# Side-chain replacements in a minibinder against a Tfx family protein

The target is a Tfx family DNA-binding protein from Candidatus Hadarchaeia.

Target sequence: MIDPKTTHLTEKQLEILKMRIAGKSLSEIAKELHTSRANVSSIAKTAEENIKKSRNTLKLVEMIDWPIKIEAKAGSNIYEISEKVFHEADLKKIKISIDYSEVVRLITKFLGTSGLRRRKALKDFIIFVSGDGRVDVF

Starting binder sequence: SKEKEKKRIEDEMVKVAKKAAPANKELNELVARMEADPKVKKNIKKLKKTVKKINKDQEESGEDDEEAEAALDRLYALYGKLERLN

A model of the two together, with the target as the first chain:
Amino acid sequence: MIDPKTTHLTEKQLEILKMRIAGKSLSEIAKELHTSRANVSSIAKTAEENIKKSRNTLKLVEMIDWPIKIEAKAGSNIYEISEKVFHEADLKKIKISIDYSEVVRLITKFLGTSGLRRRKALKDFIIFVSGDGRVDVF
Amino acid sequence: SKEKEKKRIEDEMVKVAKKAAPANKELNELVARMEADPKVKKNIKKLKKTVKKINKDQEESGEDDEEAEAALDRLYALYGKLERLN
Repeated sequence: MIDPKTTHLTEKQLEILKMRIAGKSLSEIAKELHTSRANVSSIAKTAEENIKKSRNTLKLVEMIDWPIKIEAKAGSNIYEISEKVFHEADLKKIKISIDYSEVVRLITKFLGTSGLRRRKALKDFIIFVSGDGRVDVF
Repeated sequence: SKEKEKKRIEDEMVKVAKKAAPANKELNELVARMEADPKVKKNIKKLKKTVKKINKDQEESGEDDEEAEAALDRLYALYGKLERLN
């Protein structure tokens, strides 16, 4: 079992996460811990942010040496960016593991409904392609 | 077969272009891009003729039209699929 002290989670964050996984509501957790629902919600949110950052750190370190990195600025047309992904992969003779429509979907999933309007990204993102053709978006 | 799929994609492009006609400026820009693309230009003769007819009939548009914008999204997706077949 991994020692929590070697992680980015505090003991309180882990305690709340365990209760959430067990199916308890924020209100139930607040009652058990003798605190407010707002305080429990805040701690849970911070814990989820810490988990997300840790996951991204591991991904980033793996992707440092990936051969393809495409930076897209807000205002970029996501279909044109997807086209560029395949073009860059072709130049490096990398067979992308997913098809064109799946690359578009990966980008739209990352951006979400608030990050996309009429084919254009509303925020910056980066597409990475590995030597074996895996694709990820940050 | 690839040739059968390319024909099916162009037929769908033609249908979609008619729906995208209210977004005329971007429709024409996209078609011009396809014509300049050696991977697809031979497979879009029917689409080019259709857009020519649309341009002849379409004078005033540029208002928000969600159906036309969705049709443009589909046309971009079909372009990517066609390019990938070549």

All structures and binding effects here are computed predictions, and experiments might show something different.

## E26Y

Is the starting binder improved by E26Y?

Prediction: It appears not; modelled binding worsens sharply. E26, on the binder's second helix, forms a salt bridge with target R119. Tyrosine replaces that negative charge with a bulky neutral ring, and the mutant has no reliable placement on the target. The lost charge pairing is a plausible cause. The starting binder remains the best design so far.

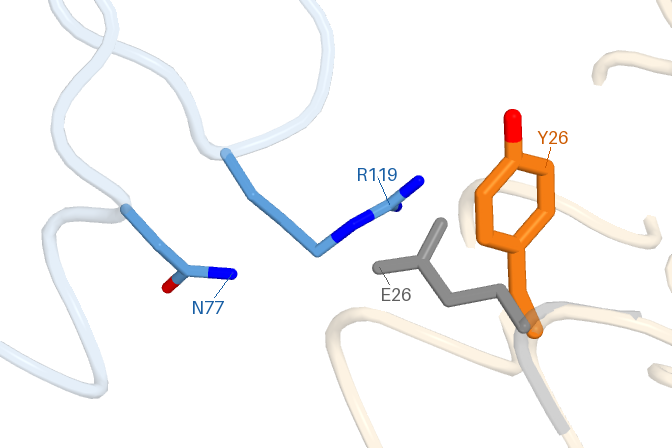
E26Y overlaid on the earlier pose, with the old side chain in gray, the new one in orange, and target N77 and R119 in blue. Each close-up shows one of several predicted models, with close polar atoms joined by dashes; the text follows the consensus of the predictions, so the two can differ.

## R33N and D73F

Would R33N with D73F help or hurt the interaction with the target?

Prediction: Hurt, and badly. Binder R33, on helix 2, pairs with target E80 and E83, while binder D73, on helix 4, pairs with target R119. Both replacements remove a charge that complements the target, and no dependable complex emerges. Either or both could be responsible.

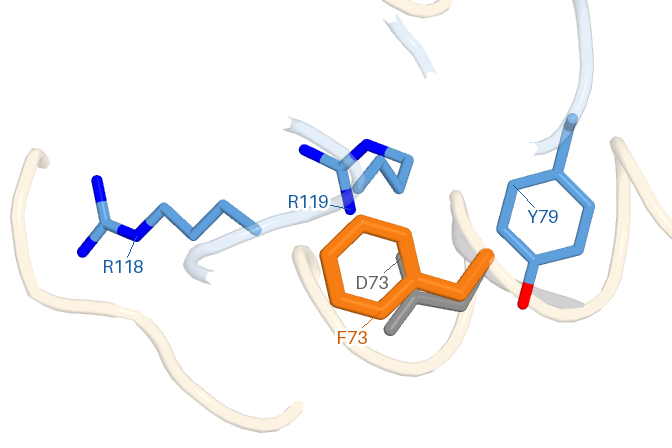
D73F overlaid on the earlier pose, near target Y79, R118 and R119.

## E26A, L72I and E83D

Do E26A, L72I and E83D hurt the binder?

Prediction: Yes, expected binding falls steeply. Alanine removes the binder's acid at 26, a partner of target R119, and isoleucine reshapes the side chain at 72 that rests against the same arginine. Aspartate at binder position 83 keeps a negative charge where the original sits close to target E83. The mutant's position is too uncertain to trace new contacts.

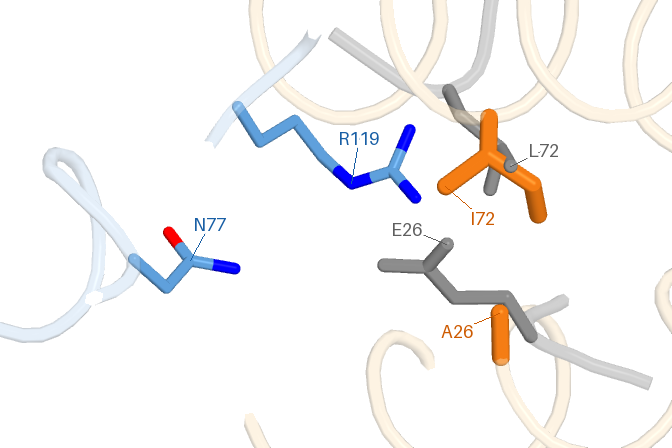
L72I and E26A, shown with target N77 and R119.

## R33E

Suppose someone swaps in R33E. Would that be an upgrade?

Prediction: No, a large downgrade. Binder R33 lies against target E80 and forms salt bridges with it and target E83. With glutamate there, the binder finds no convincing pose, probably because an attraction to this acidic patch becomes a repulsion.

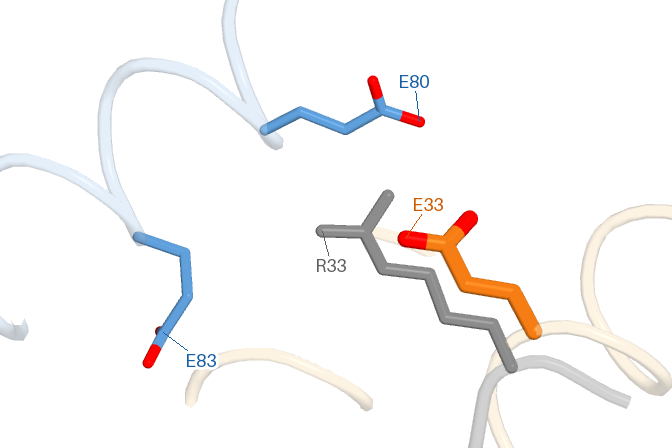
R33E, shown with target E80 and E83.

## K52L, A77I and K81E

Is the binder improved by K52L, A77I and K81E together?

Prediction: It appears so, and this mutant becomes the best design so far. On binder helix 4, A77 only grazes target Y79 and Y100, whereas the larger I77 nestles against target Y79, S101 and V104. Binder L52, on helix 3, gains a faint contact with target E80, and position 81 stays at the fringe of target Y100 and S101.

The pose also shifts. Binder K48, N55 and Q58 engage target E83, R119 and R118, respectively, while binder E26 lets go of target R119 and binder R33 of target E80. Added hydrophobic packing at 77 is an appealing explanation, but no replacement is tested alone.

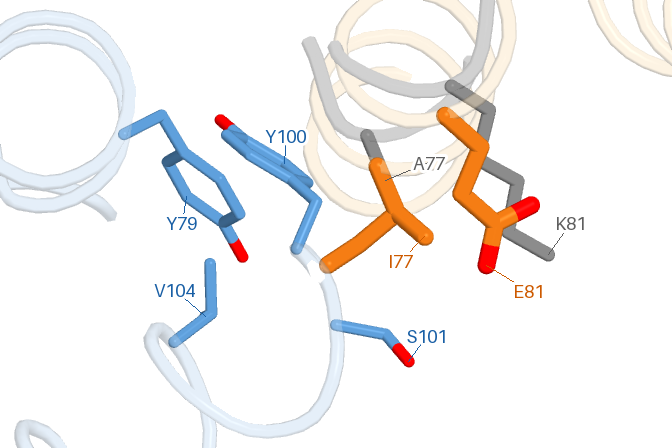
A77I and K81E, with target Y79, Y100, S101 and V104.

## G62Y, Y76T and R84L

Would G62Y, Y76T and R84L help or hurt the interaction?

Prediction: Neither, really, and they are not kept. The binder adopts a different pose. Its Y76 ring, which lies against target Y79 and R119, gives way to a threonine that hydrogen bonds to target Y79. Binder position 84 leaves target F86 and D90 for a glancing contact with target R105, and loop position 62 loses its light touch on target R118. The contacts do not explain why these changes even out.

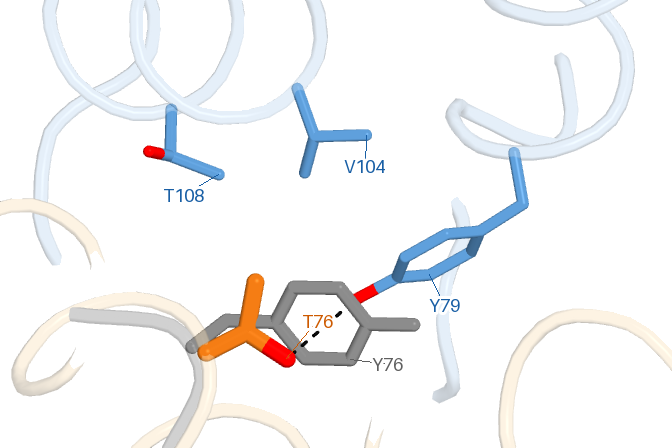
Y76T with target Y79, V104 and T108, the old binder overlaid on the new pose.

## E69D

Does E69D hurt the binder?

Prediction: No, it helps computed binding and is carried forward. On binder helix 4, the shorter acid keeps the salt bridges to target R118 and R119, though a backbone hydrogen bond with R119 goes. Binder D64 gains a bridge to target R118 and binder Q58 a hydrogen bond to target R119, while binder E59 parts from target K120. Aspartate may let its neighbors fit better around the arginines.

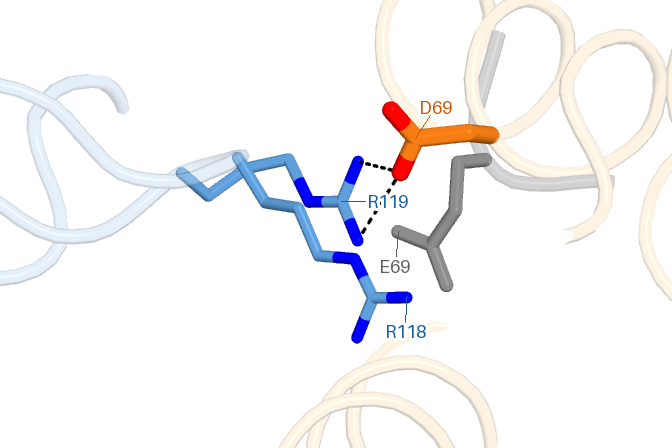
E69D beside target R118 and R119.

## D69A

Suppose D69A is swapped in. Would that be an upgrade?

Prediction: No, a steep downgrade. Alanine still touches target R118 and makes a backbone hydrogen bond with target R119, but cannot pair with either charge. Binder Q58 and E63 also lose backbone hydrogen bonds with target R118. A new bridge from binder E66 to that arginine apparently cannot stand in for an acid at 69.

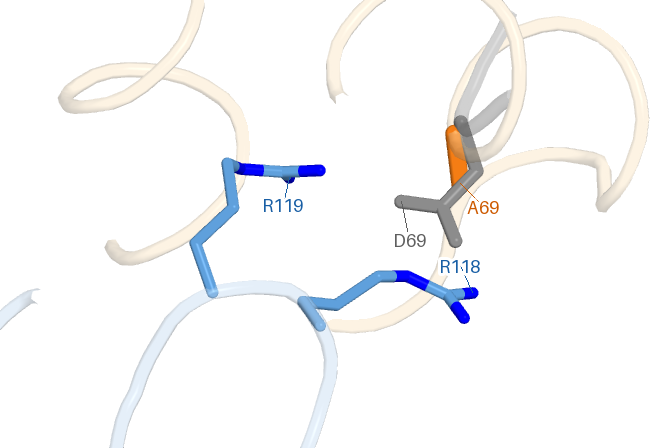
D69A beside target R118 and R119.

## K48R and Y79K

Is the binder improved by K48R and Y79K?

Prediction: It appears so, and both join the best design so far. The binder's Y79, on helix 4, only brushes target E83, but lysine there forms a salt bridge with it. Binder position 48 gives up its own bridge to that glutamate. Binder E26 and R33 regain target R119 and E80, respectively, as binder N55 and Q58 lose their hydrogen bonds to the target arginines. Position 79 may be the better place for the positive charge, although the replacements are not separated.

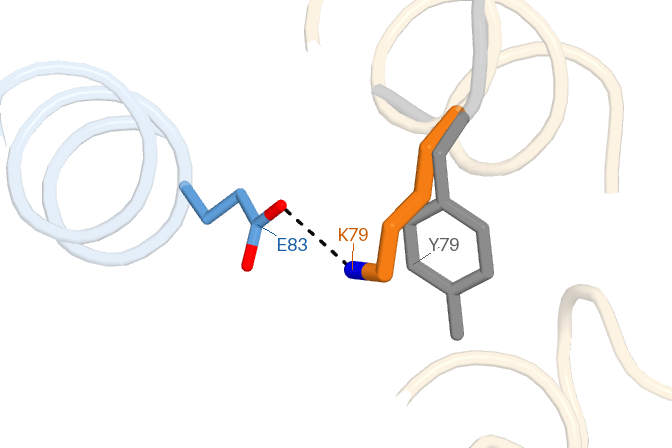
Binder replacement Y79K beside target E83.

## I77V and E83K

Would I77V with E83K help or hurt the interaction?

Prediction: Hurt, by a wide margin. The smaller valine keeps contact with target Y79 but no longer reaches target S101 or V104. Binder K83 turns a like-charge encounter with target E83 into a salt bridge, yet binder E26 and R33 lose theirs. The lost packing and rearranged contacts may outweigh a pairing that looks favorable locally.

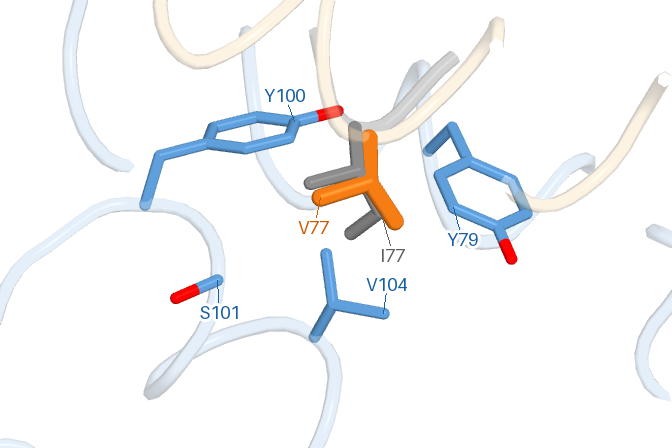
I77V with target Y79, Y100, S101 and V104.

## D73W

Does D73W hurt the binder?

Prediction: Yes, modelled binding suffers greatly. Binder D73 sits against target Y79 while pairing with target R119. Tryptophan is uncharged and much larger, and the mutant cannot be placed with confidence. Lost charge, crowding or both may be at work.

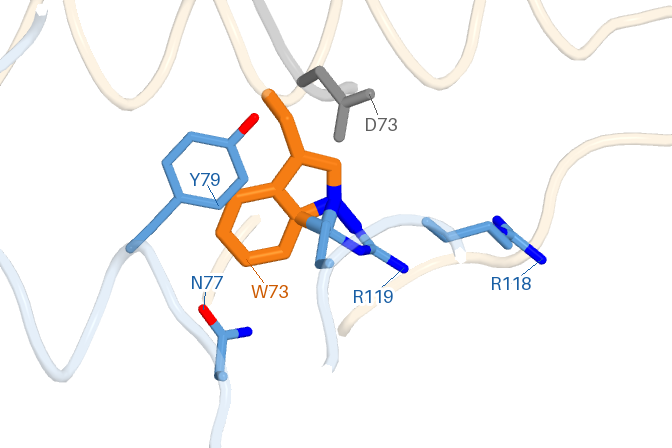
D73W with target N77, Y79, R118 and R119.

## E26Q, D69Y and D73L

Suppose someone swaps in E26Q, D69Y and D73L. Would that be an upgrade?

Prediction: No, a severe downgrade. Each original acid pairs with target R119, and binder D69 also pairs with target R118. The replacements are all neutral, and no trustworthy pose results. This suggests that the binder relies on its acidic cluster to hold these arginines.

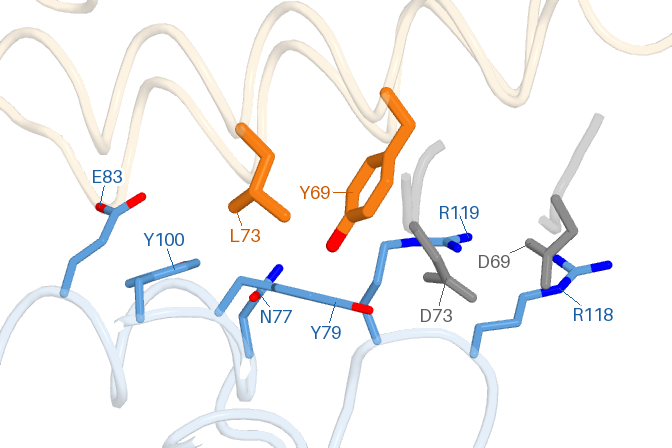
D69Y and D73L overlaid on the earlier pose, with target residues including Y79, R118 and R119.

## E26K

Is the binder improved by E26K?

Prediction: It appears not; expected binding is far weaker. Binder E26 leans on target R119 and pairs with its charge, whereas lysine makes no lasting target contact. Since the K52L, A77I and K81E mutant improves despite losing this bridge, repulsion from the arginine may add to the cost here.

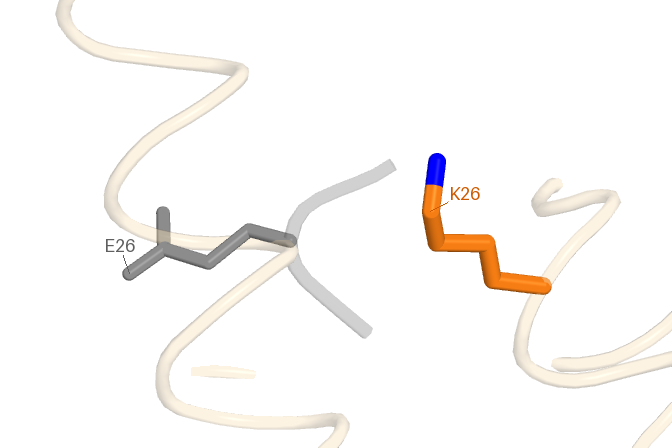
E26K with the old binder overlaid on the new pose and no target residue near enough to draw.

## Y76M, E83K and R84M

Would Y76M, E83K and R84M help or hurt the interaction?

Prediction: Hurt, and heavily. Binder M76 retains the tyrosine's contact with target Y79 but not with target R119, which also slips away from binder L72. Binder M84 lies against target F86 and Y100 but lacks arginine's bridge to target D90, and binder K39 loses that partner too. Binder K83 again pairs with target E83, seemingly too little to offset these losses.

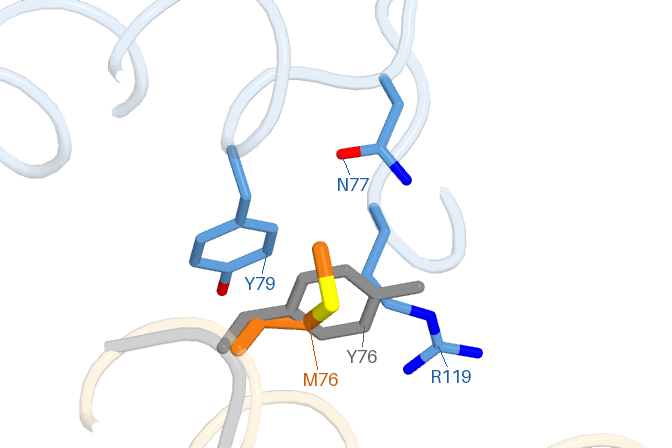
Y76M with target N77, Y79 and R119.

## E83R

Does E83R hurt the binder?

Prediction: No, it helps, giving a new best design so far. The binder's E83, on helix 4, sits close to the target's own E83. Arginine rests against that glutamate, though without a salt bridge, so relief of repulsion is a likely benefit. Binder D73 gains a hydrogen bond to target Y79, while binder K39 loses its bridge to target D90 and some packing around the target arginines goes. Lysine at 83 appears only alongside other replacements, so its own effect is unknown.

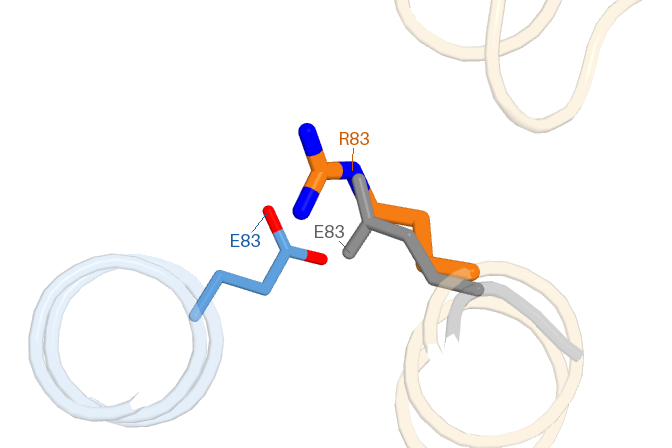
Binder replacement E83R beside target E83.

## D69G and D73E

Suppose D69G and D73E are swapped in. Would that be an upgrade?

Prediction: No, a major downgrade. Glycine gives up the bridges to target R118 and R119 and may also loosen the binder's helix. Binder E73 still pairs with target R119 but loses the hydrogen bond to target Y79, and binder R83 leaves target E83. Given D69A, the missing acid at 69 is a likely contributor.

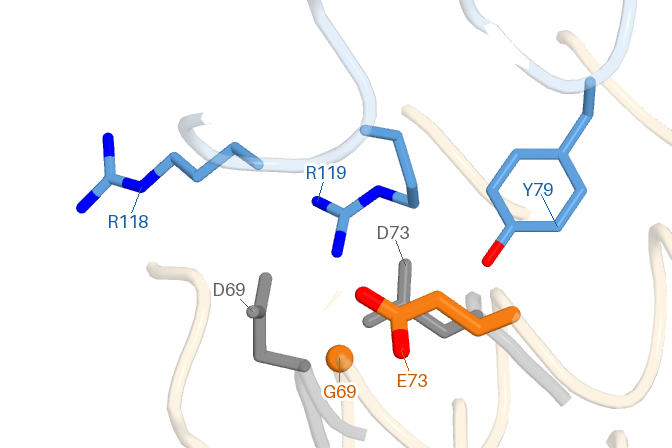
D73E and D69G with target Y79, R118 and R119.

## R33T, I77P and E81R

Is the binder improved by R33T, I77P and E81R?

Prediction: It appears not; computed binding drops a long way. Threonine loses the bridge to target E80. Proline touches target Y79 but not target S101 or V104, and it tends to disrupt helices. Binder position 81 still only skims target Y100 and S101, so the other replacements seem likelier causes.

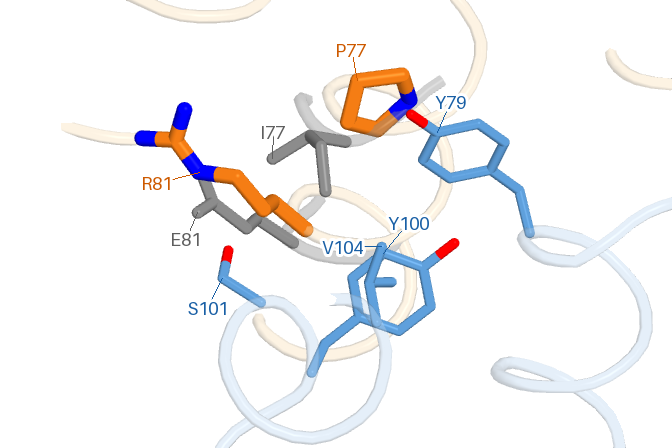
I77P and E81R with target Y79, Y100, S101 and V104.

## D69W

Would D69W help or hurt the interaction?

Prediction: Hurt, and severely. Tryptophan lies against target R118 and R119 but cannot form aspartate's salt bridges, and binder D64 and D73 lose their bridges to these arginines too. As with alanine, contact without negative charge appears insufficient.

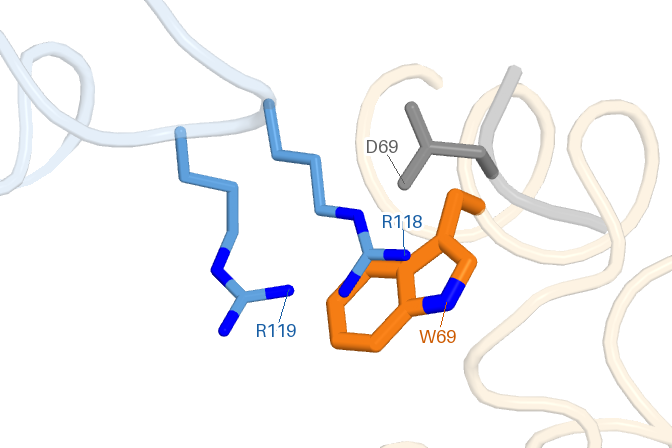
D69W beside target R118 and R119.

## The best design overall

The best design is the E83R mutant, which also carries K48R, K52L, E69D, A77I, Y79K and K81E. It is predicted to bind far better than the starting binder, with a confidently modelled interface.

Final sequence: SKEKEKKRIEDEMVKVAKKAAPANKELNELVARMEADPKVKKNIKKLRKTVLKINKDQEESGEDDEEADAALDRLYILKGELRRLN

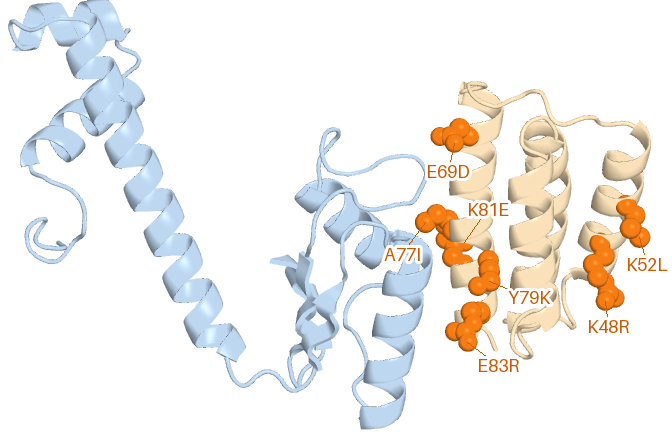
The final complex, with the target in pale blue, the binder in pale orange, and side chains that differ from the start as orange spheres.

## What does this target want from a binder?

The predictions favor acids around target R118 and R119, supplied by binder E26, D64, D69 and D73, with aspartate preferred to glutamate at 69. Binder L72 and Y76 add packing against target R119, although a differently posed mutant tolerates threonine at 76. Isoleucine at binder position 77 spans target Y79, S101 and V104 as alanine, valine and proline do not, though it is never varied alone.

The target's acidic helix calls for positive side chains in these models: binder R33 for target E80, binder K79 and R83 for target E83, and binder R84 for target D90 and neighboring F86. The predictions argue against reversing the charge at binder positions 26 or 33, leaving an acid facing target E83, removing the acid at 69, or trading the acids at 26, 69 or 73 for bulky aromatic rings.